The target was the YcsE-related riboflavin metabolism phosphatase from Mycoplasmopsis felis.

Target sequence: MSIVDYFIGANGSFVWDNQNKKFLFKNTLNKDEVVKLYDSFSSEIKGFLITDFNKVYKSPQTPLNSWFIKPFEENYKNYDEALLSNTDLYIITINTTNVRDLSNKMETYIKENNFKMEISARWSGGFFITPMNVNKSSTLKNLCSHLNLSMDNLIAFGDSSNDFEMIRDAYYGIAMQRANEKIKSVAKEVAMDCEYDGVFFKLKELKLI

Starting minibinder sequence: MEEKLEEIIIEFLLAAKPKNPSSLFTYIVSYLNKSEEEKKEIIEDFEKMFDENKGKALLVDPTDDDLVVKILKKEN

Co-folded model of the target and the binder:
């Protein structure tokens, strides 16, 4: 029996109801806007990846041995505009060594063209682009409202910049030890890191496994 | 309440069969290493949360950039 009730993917772009086996919410990127963005930037970028339901379309030069691609290689296809759906474009992942300059350039292009998308997270190896006004916290608020609950019902964990609003707004937000000080400052508690072996032995010692 | 919550968390971890520690898994160990006074305070806060919020909680655990959500219910 699955104990997962909901799955929220693509930084909040969709919610999957695992009990009823259907999408509860979908927020998608517009196909024409994605195509224009790809055409304008893909040759300048180490990796330009577009998630379309259960497939990821990638620029031809995208490295296949990265930690987030290698486990799922069979689900990756070279980009072809004709293959993109109109209904299931959830997130763009940009893999680059020049995050600050490239993300600023793309953000300017998005704004100047009034595209309904935004950069939702940045890290040293890239950034994400999601539908406008979509993030983990806003999507959790919508899920809570659907359930006749609120963010005061949430126990949540986070460690990254895209977790800030969720940790701040949850009743009980828990920052992982590796989180930055900004996230820790809004959390109710900081969870101390431990080695996986230590967790296993502790659970065995307590006879929980 | 503490024993029931721990059971749900442990069952969730076992069903997920993680190869690396998850945030919830890490938190369980962190919690178990706290003083009895600290544990009591946390459990009291969770009980208040349930009492004030329709007897339900959403446990939200990240896996990479995705979220797994489990609904927890207060036992009657």
């Amino acid at each position: 029996m699955s104990i997962v009730d909901y799955f929220i993917g693509a930084n909040g772009s969709f919610v999957w109801d695992n009990q009823n086996k259907k999408f509860l919410f979908k927020n998608t990127l517009n196909k024409d806007e994605v195509v224009k963005l790809y055409d304008s930037f893909s040759s300048e970028i180490k990796g330009f990846l577009i998630t379309d339901f259960n497939k990821v379309y990638k620029s031809p030069q995208t490295p296949l041995n990265s930690w987030f691609i290698k486990p799922f290689e069979e689900n990756y296809k070279n980009y072809d505009e004709a293959l993109l759906s109109n209904t299931d474009l959830y997130i763009i992942t940009i893999n680059t060594t020049n995050v600050r300059d490239l993300s600023n350039k793309m953000e300017t292009y998005i704004k100047e063209n009034n595209f309904k998308m935004e950069i939702s997270a940045r890290w040293s190896g890239g950034f994400f682009i999601t539908p406008m006004n979509v993030n983990k916290s806003s999507t959790l608020k919508n899920l809570c409202s659907h359930l006749n609950l609120s963010m005061d019902n949430l126990i949540a964990f986070g460690d990254s910049s895209n977790d800030f609003e969720m940790i701040r707004d949850a009743y009980y937000g828990i920052a992982m030890q590796r989180a930055n000080e900004k996230i820790k400052s809004v959390a109710k508690e900081v969870a101390m890191d431990c080695e996986y072996d230590g967790v296993f032995f502790k659970l065995k010692e307590l006879k929980l496994i | 309440m503490e024993e029931k919550l721990e059971e749900i968390i442990i069952e969730f971890l076992l069903a997920a069969k993680p190869k690396n520690p998850s945030s919830l898994f890490t938190y369980i160990v962190s919690y178990l290493n706290k003083s009895e006074e600290e544990k009591k305070e946390i459990i009291e806060d969770f009980e208040k949360m349930f009492d004030e919020n329709k007897g339900k909680a959403l446990l939200v655990d990240p896996t990479d950039d995705d979220l797994v959500v489990k609904i927890l219910k207060k036992e009657n």

All structures and outcomes here came from a structure prediction model, not from measurement, and real binding may differ.

The first trial made three mutations in the binder: S to D at position 30, D to E at position 45 and M to R at position 49. S30, in the second helix, had hydrogen-bonded to the backbone of target M192. In the third helix, D45 had hydrogen-bonded to target Y171, and M49 had rested on target I155 and Y171. The variant was less likely to bind, by the model, and was dropped. It had no reliable placement on the target. A charged arginine against nonpolar I155 may have been costly, but the three effects could not be separated.

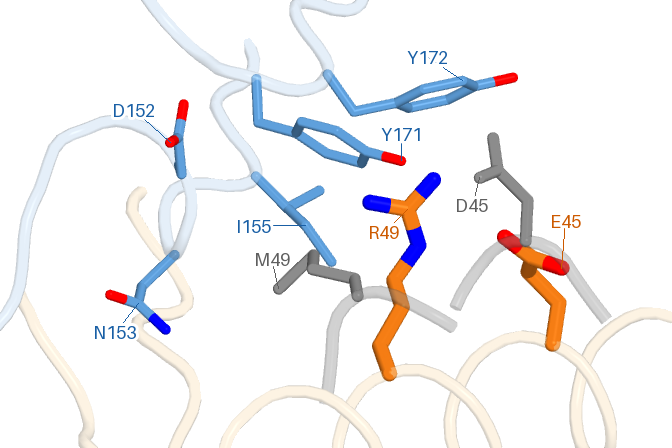
M to R at 49 and D to E at 45 near target I155 and Y171, with old side chains gray, new ones orange and target residues blue. Throughout, dashed lines are the polar contacts of just the one model drawn; the discussion ignores those that don't recur across predictions.

Trial 2, again on the starting design, changed K to E at position 19, F to M at position 46 and D to N at position 65. Loop residue K19 had grazed target Y196, helical F46 had packed against target I155 and Y172, and loop residue D65 had touched target F128. The set was predicted to be beneficial and became the running best. E19 remained peripheral and M46 kept only Y172, while N65 formed backbone hydrogen bonds with target A10 and N11. The backbone of binder D64 also bonded to target K136. Better anchoring of this loop may have helped, though no mutation was tested alone.

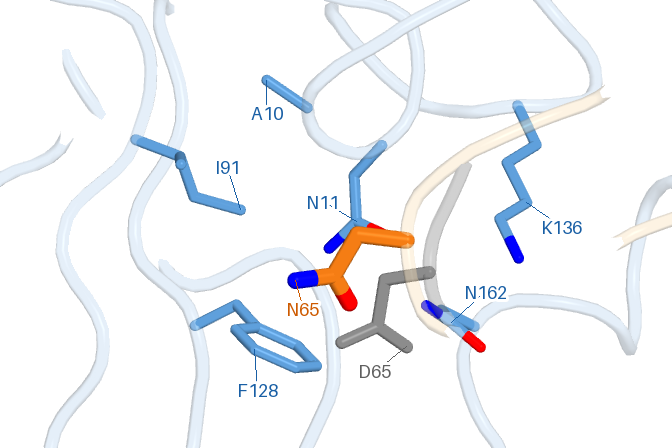
D to N at 65, with target A10, N11, F128 and K136.

Trial 3 changed Y to N at position 27 and K to V at position 34. Y27, in the second helix, had lain against target F157, I174, E189 and A191 and hydrogen-bonded to E189, which also formed a salt bridge with binder K34. The variant was expected to be a much weaker binder, and the model could not place it with confidence. Asparagine probably could not cover the surface that the ring had, and valine had no charge to offer E189.

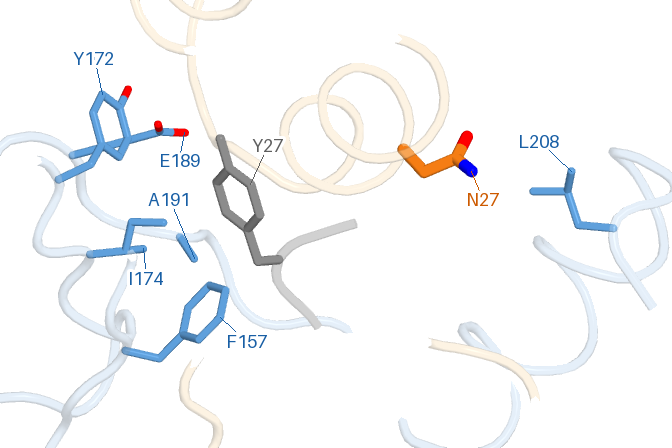
Y to N at 27, overlaid on the earlier design's pose, with target F157, I174, E189 and A191.

Trial 4 changed V to K at position 68, a residue in the second strand that had touched target V4. The mutation was predicted to be neutral and was not kept. K68 lay against target V4 and F7, so the hydrocarbon part of lysine apparently could stand in for valine.

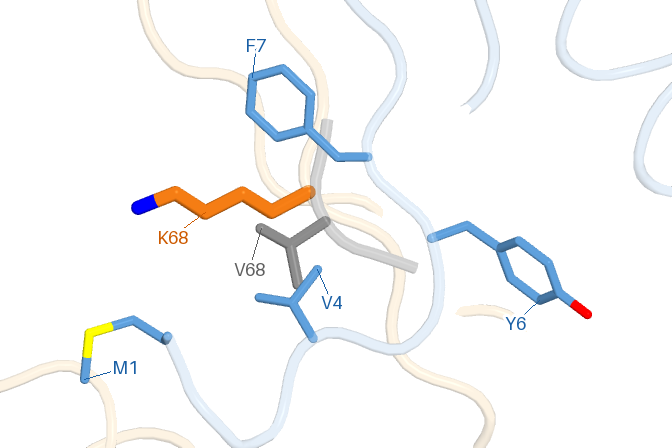
V to K at 68, with target V4 and F7.

Trial 5 altered both strands, with L to Y at position 59 and V to I at position 69. L59 had packed against target I155 and F157. V69 had paired its backbone with target D5 and Y6, its side chain meeting Y6, I8 and L143. The pair was predicted to be strongly deleterious, leaving no dependable model of the complex. Both replacements were larger, and either may have crowded a snug site and disturbed strand pairing.

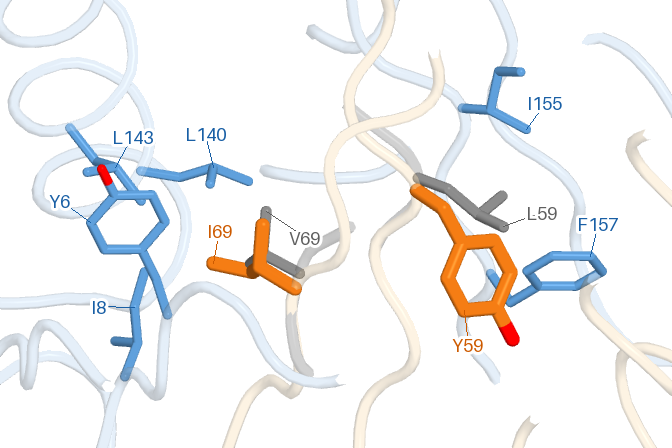
V to I at 69 and L to Y at 59, with target Y6, I8, L143, I155 and F157.

Trial 6 combined M to A at position 49, P to S at position 62 and I to T at position 71. M49 had touched target I155 and Y171, loop residue P62 had touched target F157, and I71 had made a backbone hydrogen bond to target D5. Expected to be a stronger binder, this variant became the running best. A49 kept its neighbors and added a backbone hydrogen bond to target N153. S62 bonded to target D163 and to the backbone of F157, while T71 gained another bond to D5. Unlike proline, serine has a backbone NH to donate, which may have extended the strand pairing, but the credit belonged to the set.

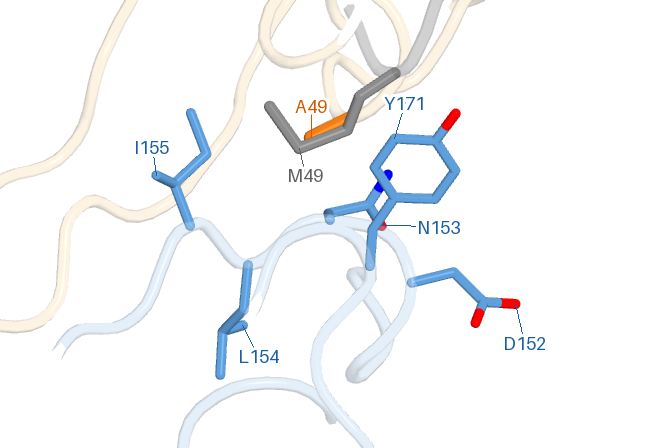
M to A at 49, with target N153, I155 and Y171.

Trial 7 changed L to E at position 32 and N to S at position 33, both in the second helix. L32 had touched target L206 and L208, and N33 had hydrogen-bonded to target K202. The predicted effect was neutral, so the running best stood. Neither new residue held a steady contact, but binder F25 and T26 picked up target L203 and M176, perhaps compensating.

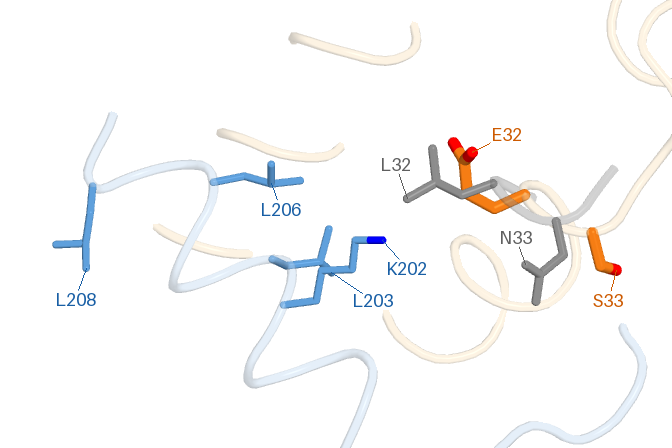
L to E at 32 and N to S at 33, with target K202, L206 and L208.

Trial 8 changed A to I at position 49, where alanine had sat against target N153, I155 and Y171. The variant was about as likely to bind, by the model, and alanine stayed. I49 kept those neighbors and added target L154, but lost the backbone bond to N153, and binder D45 lost its bond to Y171. Extra packing seemed to offset the lost hydrogen bonds.

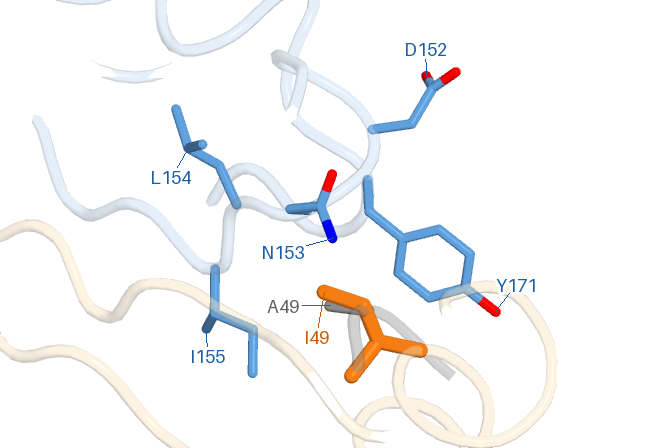
A to I at 49, with target N153, L154, I155 and Y171.

Trial 9 changed I to M at position 42, L to Q at position 58 and S to I at position 62. I42 had only brushed target Y172 and E189. L58, in the first strand, had packed on target L147, L149 and L154 while pairing with the backbone of N153 and I155. S62 had bonded to target F157 and D163. The variant was far less likely to bind, by the model, which found no convincing arrangement for it. A polar amide among leucines and the loss of serine's hydroxyl were both plausible causes.

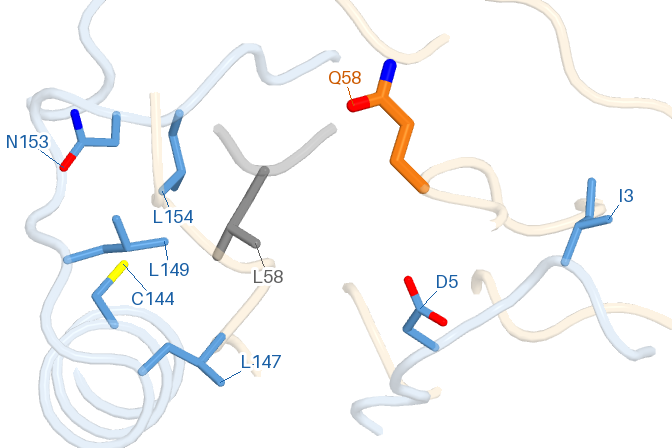
L to Q at 58, overlaid on the earlier design's pose, with target L147, L149 and L154.

Trial 10 changed K to D at position 70, where the second-strand lysine had formed a salt bridge with target D5. The mutation was predicted to be neutral and was set aside. Although D70 put a negative charge close to D5, the pairing apparently mattered little, perhaps because water screened it.

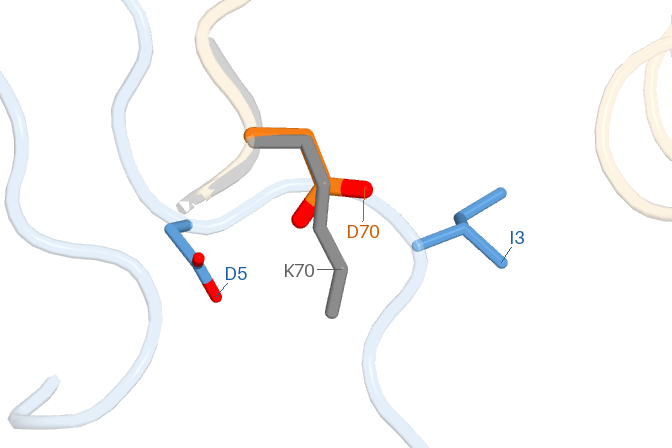
K to D at 70, with target I3 and D5.

Trial 11 changed P to I at position 18, A to N at position 57 and V to L at position 69. The backbone of loop residue P18 had bonded to target Y196, first-strand A57 had skimmed target N153, and V69 had packed against target Y6, I8 and L143. A much weaker binder was expected, and no trustworthy complex emerged. As in trial 5, enlarging V69 accompanied a large predicted loss, suggesting limited room there, though other mutations were present both times.

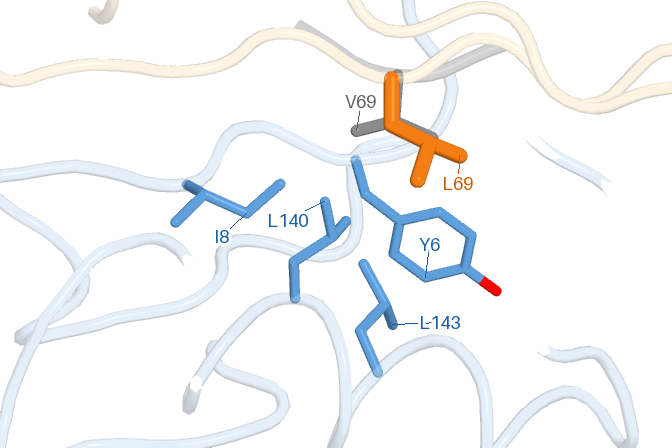
V to L at 69, with target Y6, I8, L140 and L143.

Trial 12 paired N to S at position 33 with V to K at position 68. N33 had bonded to target K202, and V68 had touched target V4 and F7. The pair was predicted to be beneficial and became the running best. S33 scarcely reached K202 and K68 touched only V4, so the contacts did not explain the gain. Each mutation had earlier appeared in a neutral trial, suggesting that context mattered.

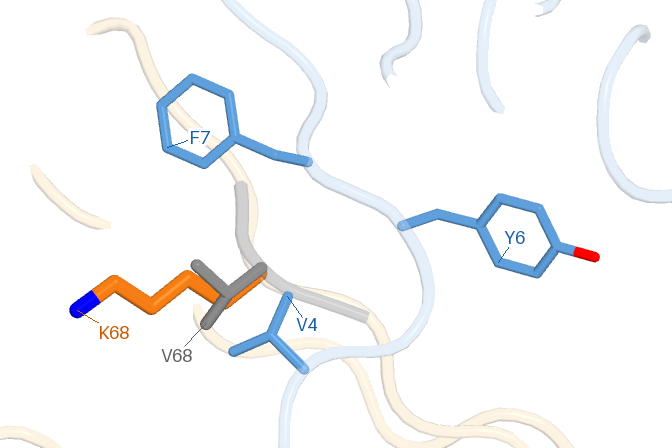
V to K at 68, with target V4, Y6 and F7.

Trial 13 changed K to M at position 70, whose lysine had touched target I3 and paired with D5. Predicted binding was essentially unchanged, and lysine stayed. M70 kept the I3 contact without the salt bridge, again implying that the charge was dispensable.

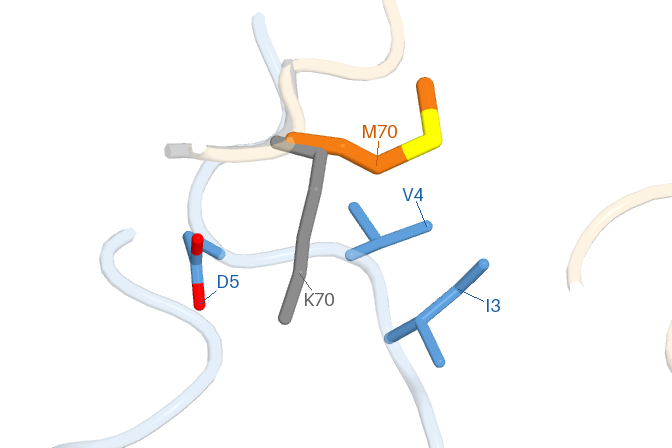
K to M at 70, with target I3 and D5.

Trial 14 changed A to M at position 49, restoring the starting residue. A49 had contacted target N153, I155 and Y171. The reversal was predicted to be strongly deleterious and was rejected. M49 kept I155 and Y171 but lost N153, and binder K48 and D51 lost contact with target Y171 and L149. Since isoleucine had been tolerated, methionine's length, more than its bulk, may have displaced this end of the helix.

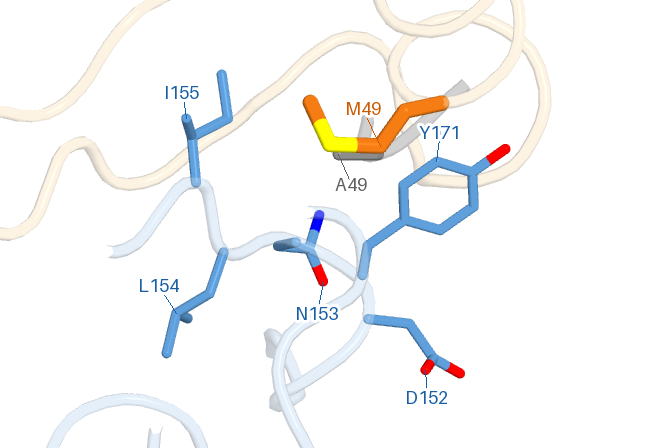
A to M at 49, with target N153, I155 and Y171.

Trial 15 changed K to E at position 73, a second-strand residue with no lasting target contact. The variant was more likely to bind, by the model, and became the running best. E73 made no steady contact either. Elsewhere, binder D45 gained a salt bridge with target K188 and V29 reached target L203, while a few other contacts disappeared. Any benefit was presumably indirect.

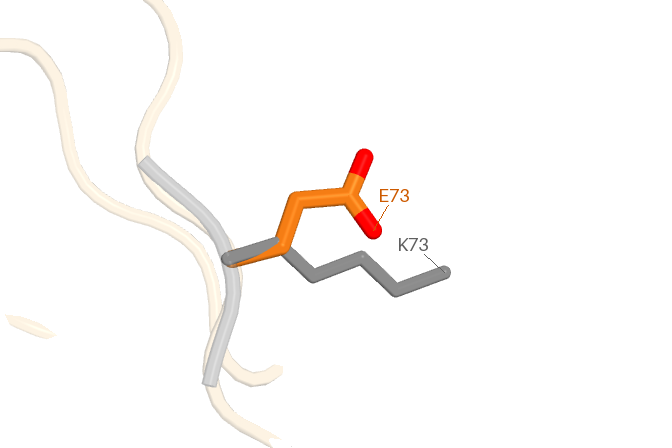
K to E at 73, with no target residue close enough to be drawn.

Trial 16 changed I to V at position 9, T to D at position 26 and F to L at position 50. First-helix I9 and loop residue F50 had lightly touched target F157 and N153, respectively, and second-helix T26 had packed against target C194. The variant was expected to be a much weaker binder and was discarded. V9 still grazed F157, L50 had no steady contact, and D26 sat near the like charge of target D193. Binder D45 also lost target Y171. Charge repulsion or poorer packing within the binder could have contributed.

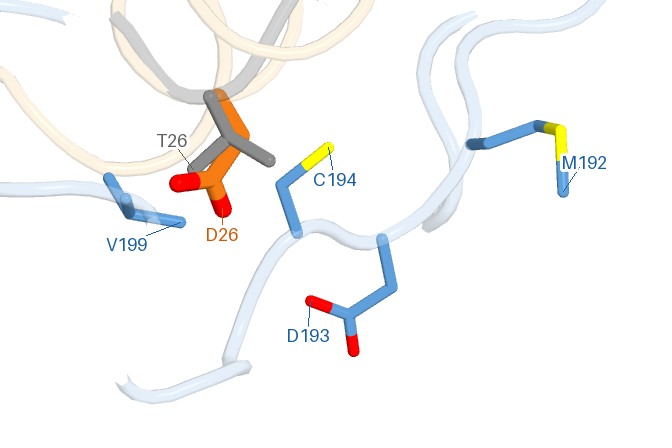
T to D at 26, with target M192, D193, C194 and V199.

Trial 17 made only T to D at position 26, replacing the threonine that had touched target C194. It was predicted to be neutral and was not kept. D26 again lay near target D193, so that repulsion alone could not explain trial 16. The loss there more likely involved position 9, position 50 or the combination.

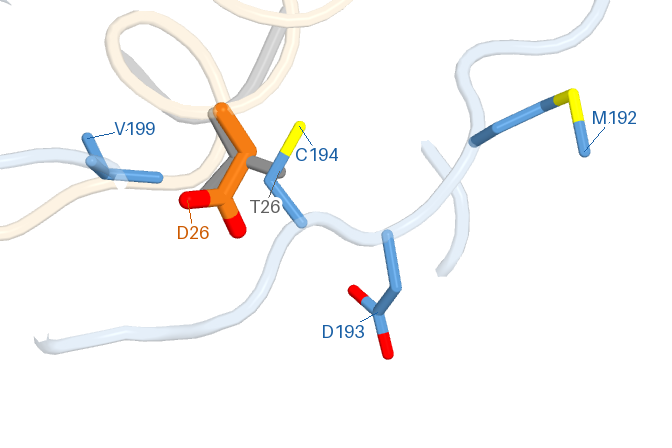
T to D at 26, with target D193 and C194 among its neighbors.

The best design overall came from trial 15 and carried the mutations of trials 2, 6, 12 and 15. It was expected to be a far stronger binder than the starting design, and its interface was modelled with confidence.

Final sequence: MEEKLEEIIIEFLLAAKPENPSSLFTYIVSYLSKSEEEKKEIIEDMEKAFDENKGKALLVDSTDNDLKVKTLEKEN

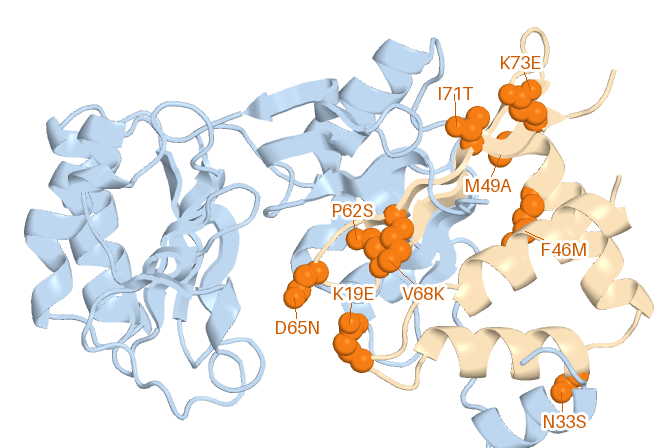
The final complex, with the target pale blue, the binder pale orange and side chains differing from the start as orange spheres.

The predictions favored a binder that paired two strands with the target's backbone: positions 58 to 62 along target N153 to F157, and positions 67 to 71 along target D5 to I8. Aliphatic side chains at binder L58, L59, V60, L67 and V69 covered the adjoining hydrophobic surface, and a small hydrogen-bonding serine suited position 62, near target K136 and D163. From the helices, the favored designs offered aromatic Y27 to target F157, I174 and E189, acidic D45 to target Y171 and K188, and a compact nonpolar residue at position 49. Positions 26, 68 and 70 tolerated changes of charge.

The clearest thing to avoid was methionine at position 49. With less certainty, because they came only in combinations, the predictions also argued against enlarging binder L59 or V69, making L58 polar, putting a bulky nonpolar residue at position 62, and giving up the ring of Y27.